# Editing a minibinder against a DUF2132 domain-containing protein

The target is a DUF2132 domain-containing protein from Comamonadaceae.

Target sequence: MAAPSSAAPPAVPPQPGNPLHGVTLEAIVTALAEHYGWEDLGQRINIRCFTSEPSVASSLKFLRKTPWAREKVESLYLFMLRENRRASPPVHNFPPPRT

Starting binder sequence: SEEAEEDAEEIRELIAELAELIKDDSSPDIQEALQAATDMLNEPDYIDMDFFESVMEERLRRYRRRSRRRNRGRVIRVFRRIIRVMRRRWRRLQ

In silico complex, binder last:
């Protein structure tokens, strides 16, 4: 029985206005909390689920019901990903470092 | 407190008035703002009032620029009244 099941995620075409199609809200909140910590996250997006006894579970409960807050969270996640890419790879247009 | 409950009742009446004013308005800016006000009424402890107001004012500015409805001024005025009563209630709940 040959089942070439894809271990890699399939290419999902983007939908207009939702560049994160296929990314779970849980993964987004988890990554933001790990990257910024709850204190900095709450300063950037000032909702109580980030500033008072924060947890991924309580945050998901609120964000699933609150589209404007979810949009702010998703925008910050995309900003984080862009900043990580800028900070990580060297600029290919410059000569390699001497060492 | 009785004063915070009076505020909540006033907000509910204003939300009902707003819902009637915009029931045929397909603008997502104002429909999402109505939903956000309803959510804030039901869960005032989970959202900072300054942050909520900032987000709502951004939506109202977009609505003012994009709406061609004759009643848009009244819609915005009713919503800003909702924000003011919400701030008063929020202070009383602190």
């Amino acid at each position: 029985m040959a089942a070439p099941s894809s271990a890699a995620p399939p290419a999902v075409p983007p939908q207009p206005g939702n560049p994160l199609h296929g990314v779970t809200l849980e993964a987004i909140v988890t990554a933001l909390a790990e990257h910024y910590g709850w204190e900095d996250l709450g300063q950037r997006i000032n909702i109580r689920c980030f500033t008072s006894e924060p947890s991924v579970a309580s945050s998901l409960k609120f964000l699933r019901k609150t589209p404007w807050a979810r949009e702010k969270v998703e925008s910050l996640y995309l900003f984080m990903l862009r900043e990580n890419r800028r900070a990580s790879p060297p600029v290919h247009n410059f000569p390699p470092p001497r060492t | 407190s009785e004063e915070a409950e009076e505020d909540a009742e006033e907000i509910r009446e204003l939300i009902a008035e707003l819902a009637e004013l915009i029931k045929d308005d397909s603008s997502p800016d104002i429909q999402e703002a109505l939903q956000a006000a309803t959510d804030m009424l039901n869960e005032p402890d989970y959202i900072d009032m300054d942050f909520f107001e900032s987000v709502m004012e951004e939506r109202l500015r977009r609505y003012r620029r994009r709406s061609r409805r004759r009643n848009r001024g009244r819609v915005i005025r009713v919503f800003r009244r909702i924000i003011r009563v919400m701030r008063r209630r929020w202070r009383r709940l602190q």

All structures and binding effects described here are computed rather than measured.

Mutant 1. Against the starting design, the mutant with E to L at position 43 and D to E at position 45 loses heavily on predicted affinity. Both positions lie in a binder loop, where E43 has no lasting partner and D45 forms a salt bridge with target R48. The mutant cannot be placed reliably on the target, so its contacts offer no explanation.

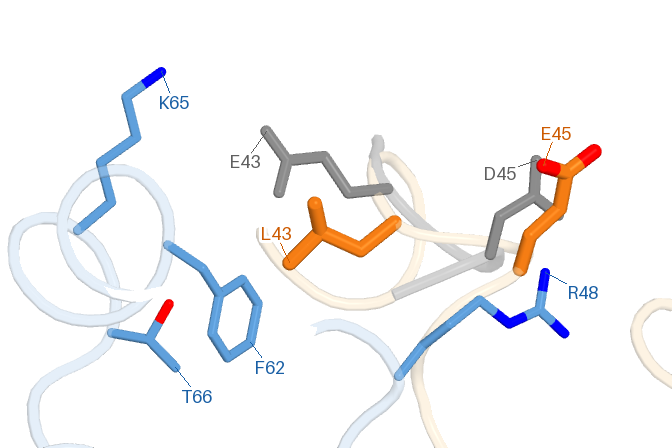
E to L at position 43 and D to E at position 45, overlaid on the earlier pose, with old side chains gray, new ones orange and target R48, F62, K65 and T66 blue. Each close-up shows one of several predicted models, with close polar atoms joined by dashes; a bond that most other predictions lack is treated as absent in the text.

Mutant 2. The binder takes D to N at position 48 and F to N at position 51, and the predicted outcome is a steep decline in binding. Beforehand, loop residue D48 shares a backbone hydrogen bond with target N46, while F51, in helix 3, rests against target I45, N46, I47 and W68. No dependable pose emerges afterward. A small amide probably covers this largely nonpolar patch poorly, though either edit could contribute.

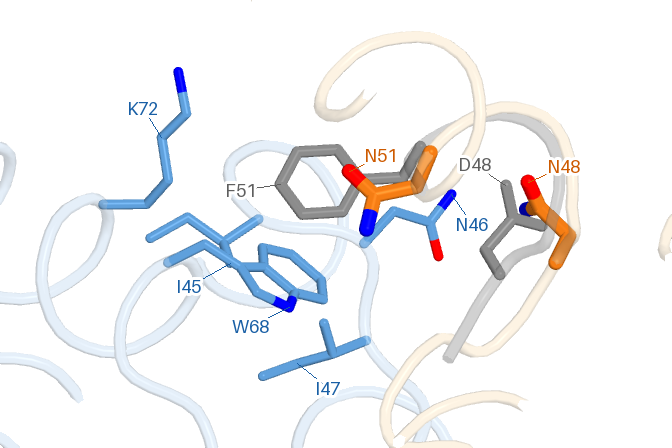
D to N at position 48 and F to N at position 51, overlaid on the earlier pose, with target I45, N46, I47, W68 and K72.

Mutant 3. With Y to E at position 46 and D to G at position 48 in place, predicted binding rises sharply. Binder E46 keeps the tyrosine's backbone hydrogen bond to target R48 and its contact with F62, and now also lies against R48. Binder G48 stops packing against target N46 but keeps their backbone bond. Elsewhere, binder D39 gains a hydrogen bond to target W68 and binder E43 a salt bridge to target K65, while binder D45 loses its bridge to R48. Glycine's flexibility may let the loop resettle, and glutamate may suit the basic surroundings. Both edits carry forward in the best design so far.

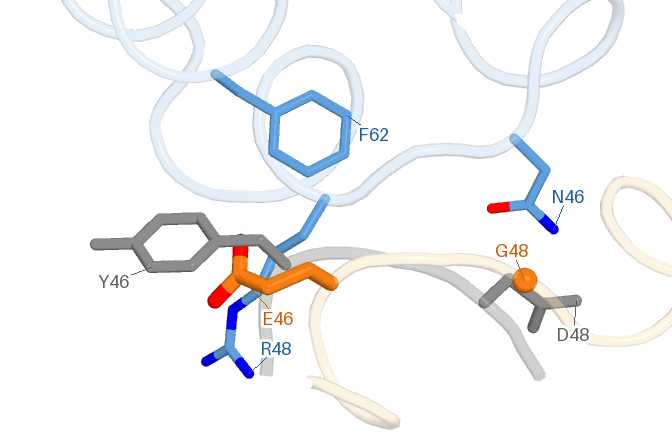
Y to E at position 46 and D to G at position 48, with target N46, R48 and F62.

Mutant 4. Against the best design so far, the mutant with F to Y at position 51 and E to Y at position 58 loses by a wide margin on computed affinity. It has no trustworthy pose. Binder F51 normally nestles among target I45, N46, I47, W68 and K72, where an added hydroxyl may not fit, and tyrosine lacks the charge that pairs binder E58 with target K72.

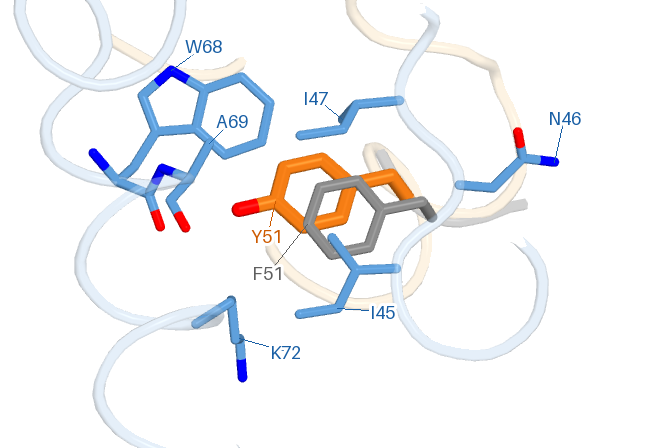
F to Y at position 51, overlaid on the earlier pose, with target I45, N46, I47, W68, A69 and K72.

Mutant 5. The edits are E to R at position 43 and E to D at position 58, and the result is a decline in modelled binding. Binder R43 hydrogen-bonds to target T66 but puts a positive charge beside K65, a likely source of repulsion where there was a salt bridge. The shorter D58 still reaches target K72. Binder E46 picks up K65 and binder F51 gains target A69, but G48 and F51 both let go of target N46.

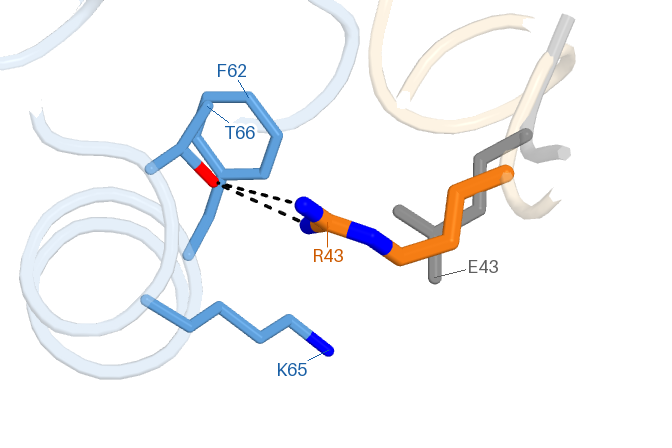
E to R at position 43, with target F62, K65 and T66.

Mutant 6. With E to Y at position 43 and D to T at position 45, expected binding falls steeply. The binder loop gives up E43, which pairs with target K65, and D45, which only grazes target R48. The new arrangement is uncertain, but removing negative charge near these basic residues plausibly hurts.

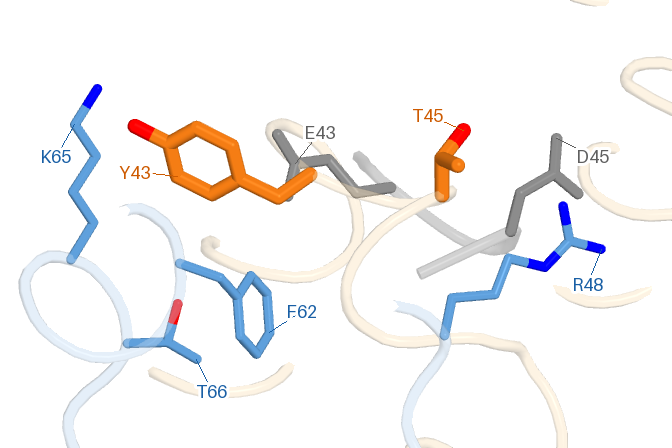
E to Y at position 43 and D to T at position 45, with target R48, F62, K65 and T66.

Mutant 7. The mutant with Q to V at position 35 and A to N at position 36 trails the best design so far badly on predicted affinity. In binder helix 2, Q35 brushes target W68 and A36 sits against it. No reliable pose follows the edits. Asparagine may be too large for alanine's place, and valine tends to favor helices less than glutamine does.

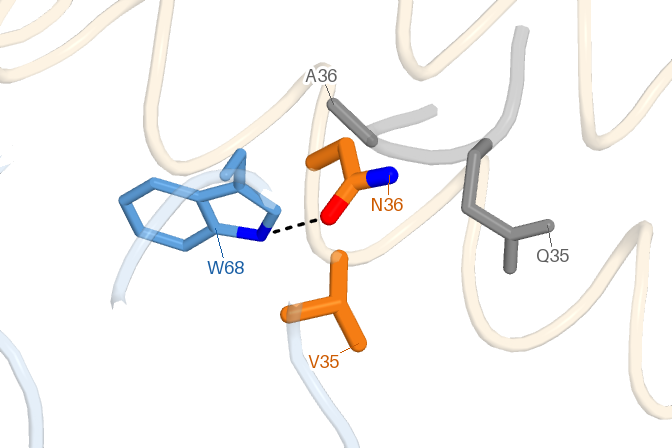
Q to V at position 35 and A to N at position 36, with target W68.

Mutant 8. The binder receives D to E at position 45 and R to L at position 59, and the computed outcome is a large drop in binding. The longer E45 forms a salt bridge with target R48, but L59 loses arginine's bridge to target E71. Binder G48 also loses its bond to target N46, binder F51 meets target A69, and binder R62 approaches the like-charged target K72. These disruptions appear to outweigh the added contacts.

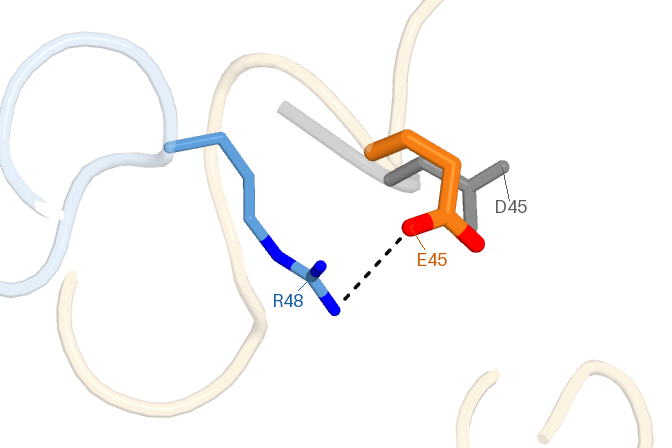
D to E at position 45, with target R48.

Mutant 9. With F to D at position 51 and L to M at position 60 in place, predicted binding plunges. Binder L60 has no regular contact with the target, so suspicion falls on position 51. Aspartate would replace a ring with a charge beside target I45, I47 and W68, although there is no credible pose to confirm this.

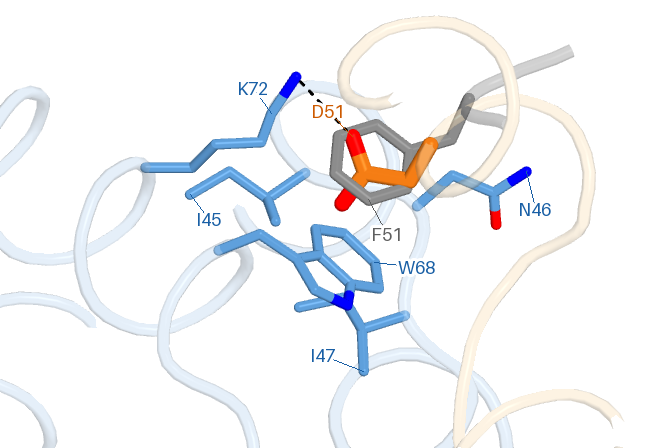
F to D at position 51, with target I45, N46, I47, W68 and K72.

Mutant 10. Against the best design so far, the mutant with E to R at position 32 and E to F at position 46 loses heavily on modelled affinity. In binder helix 2, R32 turns a like-charge encounter with target E71 into a salt bridge and leans on W68. Binder F46 keeps its contacts with target R48 and F62 and adds C49. These changes look favorable and do not explain the result.

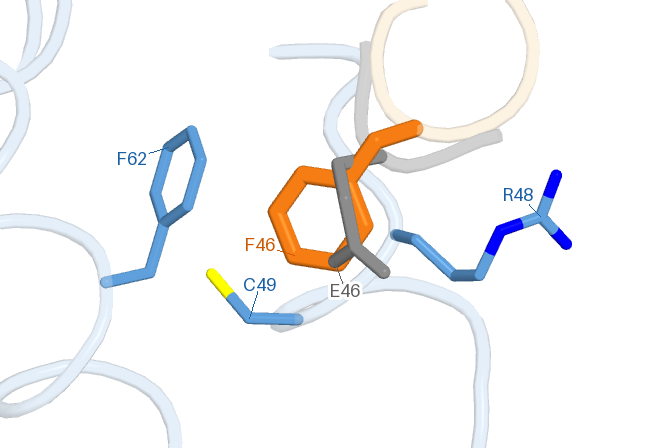
E to F at position 46, with target R48, C49 and F62.

Mutant 11. The edits are E to R at position 32 and Q to E at position 35, and the outcome is a severe decline in predicted binding. Before them, binder E32 lies near target E71 and binder Q35 skims target W68. The mutant's placement is unresolved, leaving the cause unclear, although R32 now features in two large losses.

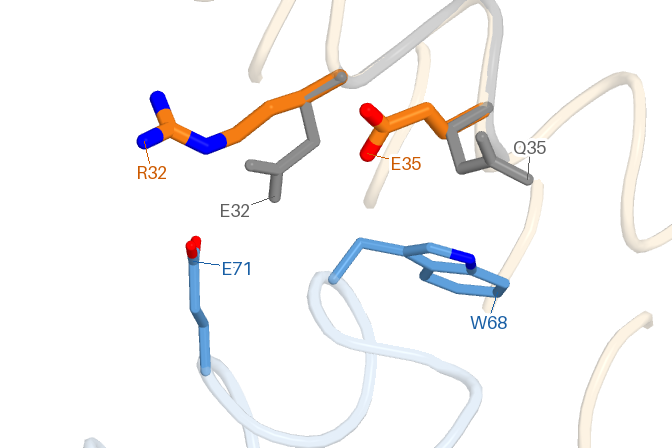
E to R at position 32 and Q to E at position 35, overlaid on the earlier pose, with target W68 and E71.

Mutant 12. With E to S at position 32 and R to K at position 59, computed binding rises. The small, neutral S32 lightly touches target W68 and removes a negative charge from beside target E71, while binder K59 preserves the salt bridge to E71. Relief of repulsion is a reasonable explanation, though neither edit is tested alone. Both carry forward, making this the best design so far.

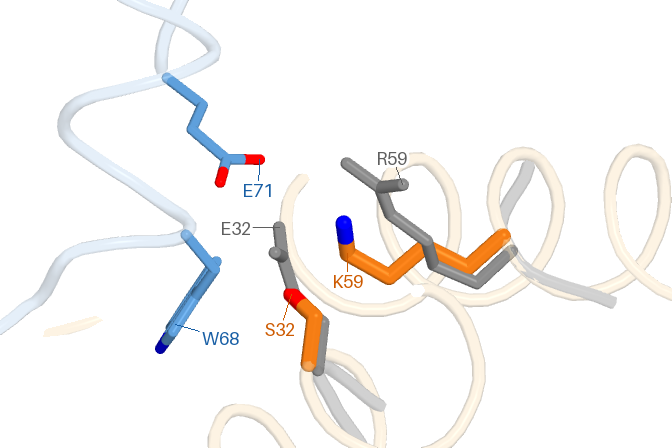
E to S at position 32 and R to K at position 59, with target W68 and E71.

Mutant 13. Against that design, the mutant with A to I at position 36 and D to E at position 45 loses a great deal of predicted affinity. Binder I36 still meets target W68, and E45, like D45, hardly reaches target R48. However, the backbone bond between binder G48 and target N46 disappears. Either larger side chain might push the loop out of alignment.

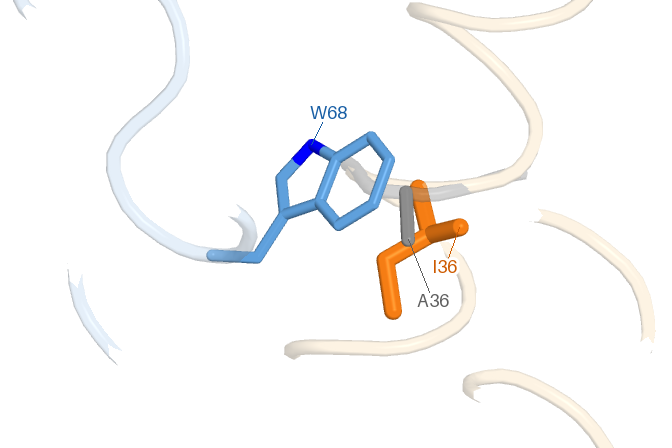
A to I at position 36, with target W68.

Mutant 14. The binder takes G to S at position 48 and F to D at position 51, and the expected outcome is far weaker binding. No convincing pose remains to show whether S48 keeps the backbone bond to target N46. As in mutant 9, swapping the ring beside target I45, I47 and W68 for a charge is the likely problem, though serine may add to it.

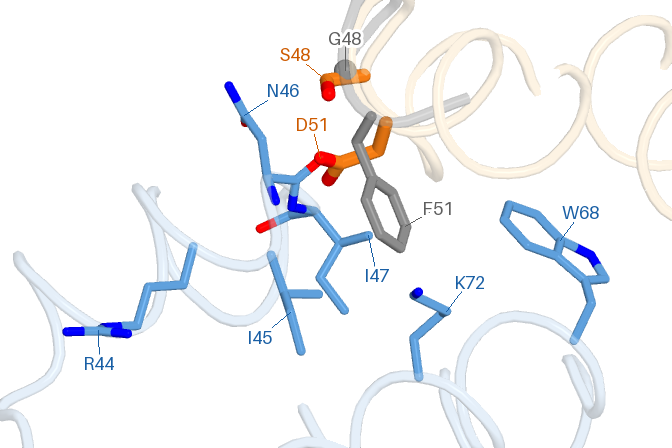
G to S at position 48 and F to D at position 51, overlaid on the earlier pose, with target R44, I45, N46, I47, W68 and K72.

Mutant 15. With Q to R at position 31 and I to F at position 47 in place, predicted binding stays about level. Neither residue at binder position 31 engages the target consistently. In the binder loop, F47 retains isoleucine's contacts with target F62 and W68 and adds T66, suggesting room for a larger nonpolar group. Neither edit is kept.

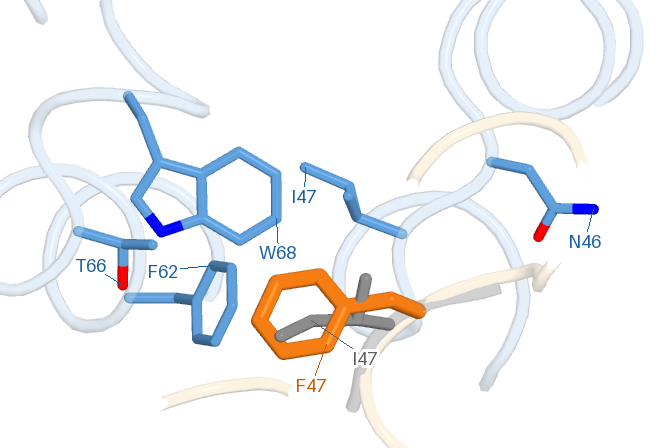
I to F at position 47, with target N46, I47, F62, T66 and W68.

Mutant 16. Against the best design so far, the mutant with E to K at position 46 and I to F at position 47 roughly ties on modelled affinity. Binder K46 keeps the backbone bond to target R48 and touches F62, despite the like charges of R48 and K65 nearby. Binder F47 again adds target T66. Binder E43 loses its salt bridge to K65 while D45 gains one to R48, which may compensate. These edits are also left behind.

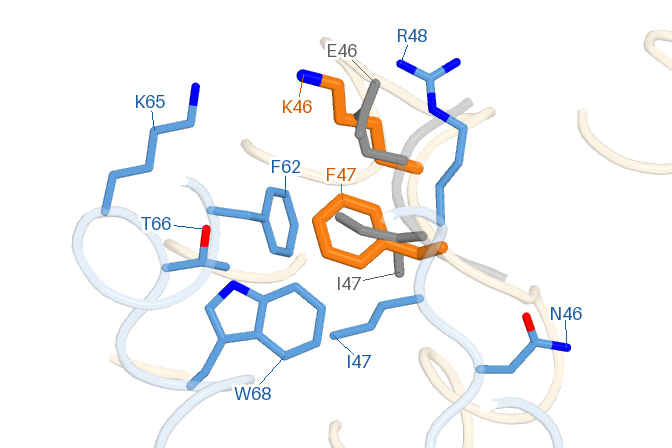
E to K at position 46 and I to F at position 47, with target residues including R48, F62, K65, T66 and W68.

Mutant 17. The edits are Q to V at position 35 and I to K at position 47, and the computed result is a sharp decline in binding. Binder Q35 makes only glancing contact with target W68, whereas binder I47 lies against both F62 and W68. A charged lysine probably suits those rings poorly, but the pose is uncertain and V35 may share the blame.

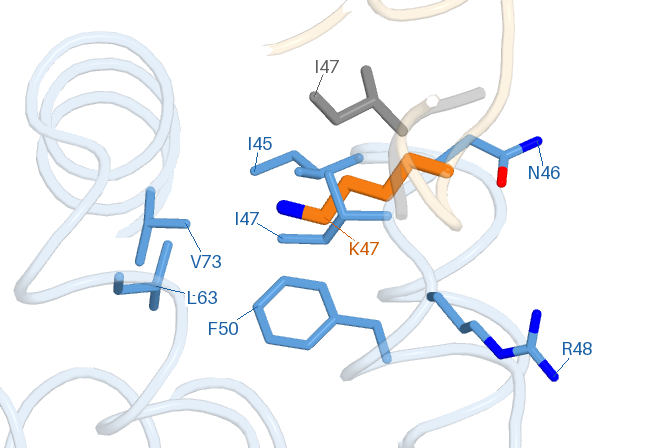
I to K at position 47, overlaid on the earlier pose, with target I45, N46, I47, R48, F50, L63 and V73.

Mutant 18. With E to D at position 43 and E to F at position 46, predicted binding falls a long way. The shorter D43 pairs with target R48 instead of K65. Binder F46 keeps its hold on R48 and adds target C49 and F62, and binder Q35 settles against target W68. Losing the K65 bridge seems an incomplete explanation, since mutant 16 tolerates that. Together with mutant 10, this casts doubt on phenylalanine at position 46.

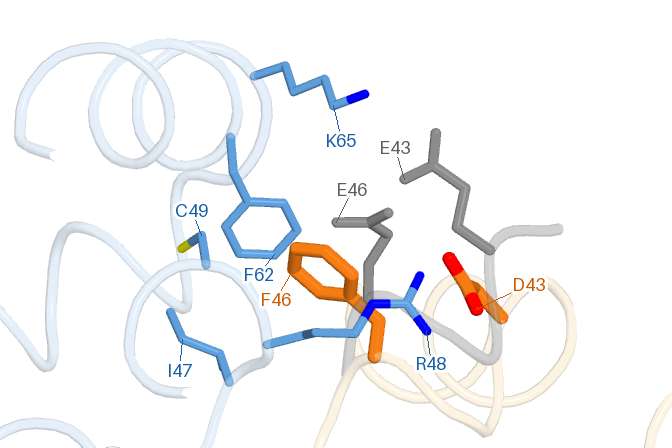
E to D at position 43 and E to F at position 46, with target I47, R48, C49, F62 and K65.

Mutant 19. Against the best design so far, the mutant with S to V at position 32 and E to Y at position 43 loses on expected affinity. Binder V32 and D39 now press against target W68. Binder Y43 lies along target K65 without glutamate's salt bridge, and binder E46 pairs with K65 instead. The added packing and substitute bridge apparently do not make up for the original side chains.

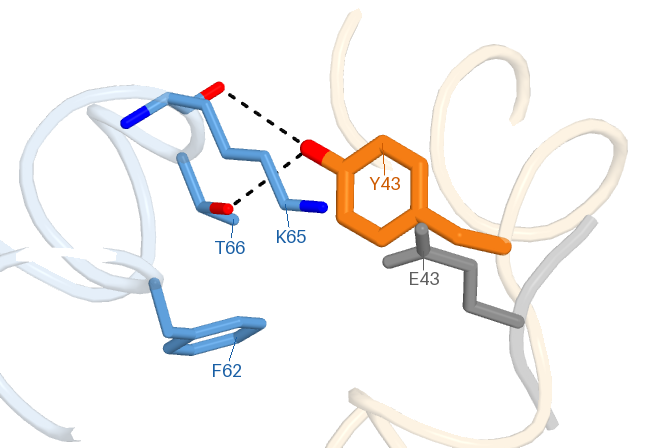
E to Y at position 43, with target F62, K65 and T66.

The best design overall is mutant 12, which is predicted to bind far better than the start. It carries E to S at position 32, Y to E at position 46, D to G at position 48 and R to K at position 59.

Final binder sequence: SEEAEEDAEEIRELIAELAELIKDDSSPDIQSALQAATDMLNEPDEIGMDFFESVMEEKLRRYRRRSRRRNRGRVIRVFRRIIRVMRRRWRRLQ

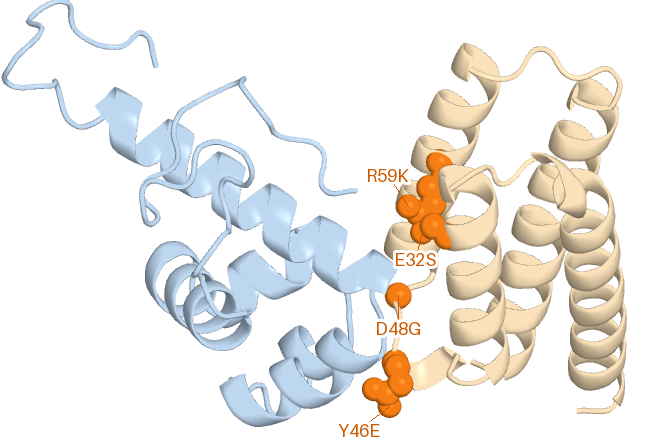
The whole final complex, with the target pale blue, the binder pale orange and the side chains that differ from the start as orange spheres.

For this target, the predictions favor a nonpolar center around its W68, built from a small A36, a larger I or F at position 47, F51 and V55 on the binder. Polar partners surround it: binder D39 hydrogen-bonds to W68, binder E43 and E58 pair with target K65 and K72, and a basic residue at position 59 pairs with target E71. The binder loop bonds through its backbone to target R48 and N46 and fares well with E46 and G48 together. A small, neutral serine is favored at position 32, alongside K59.

The predictions disfavor mutants with polar replacements for binder F51, lysine at 47, bulk at 36, phenylalanine at 46, arginine at 32 or leucine at 59, as well as those that replace Q35, E43, D45 or E58. Because the edits come in pairs, each preference is an inference, and extra contacts alone do not promise better predicted binding.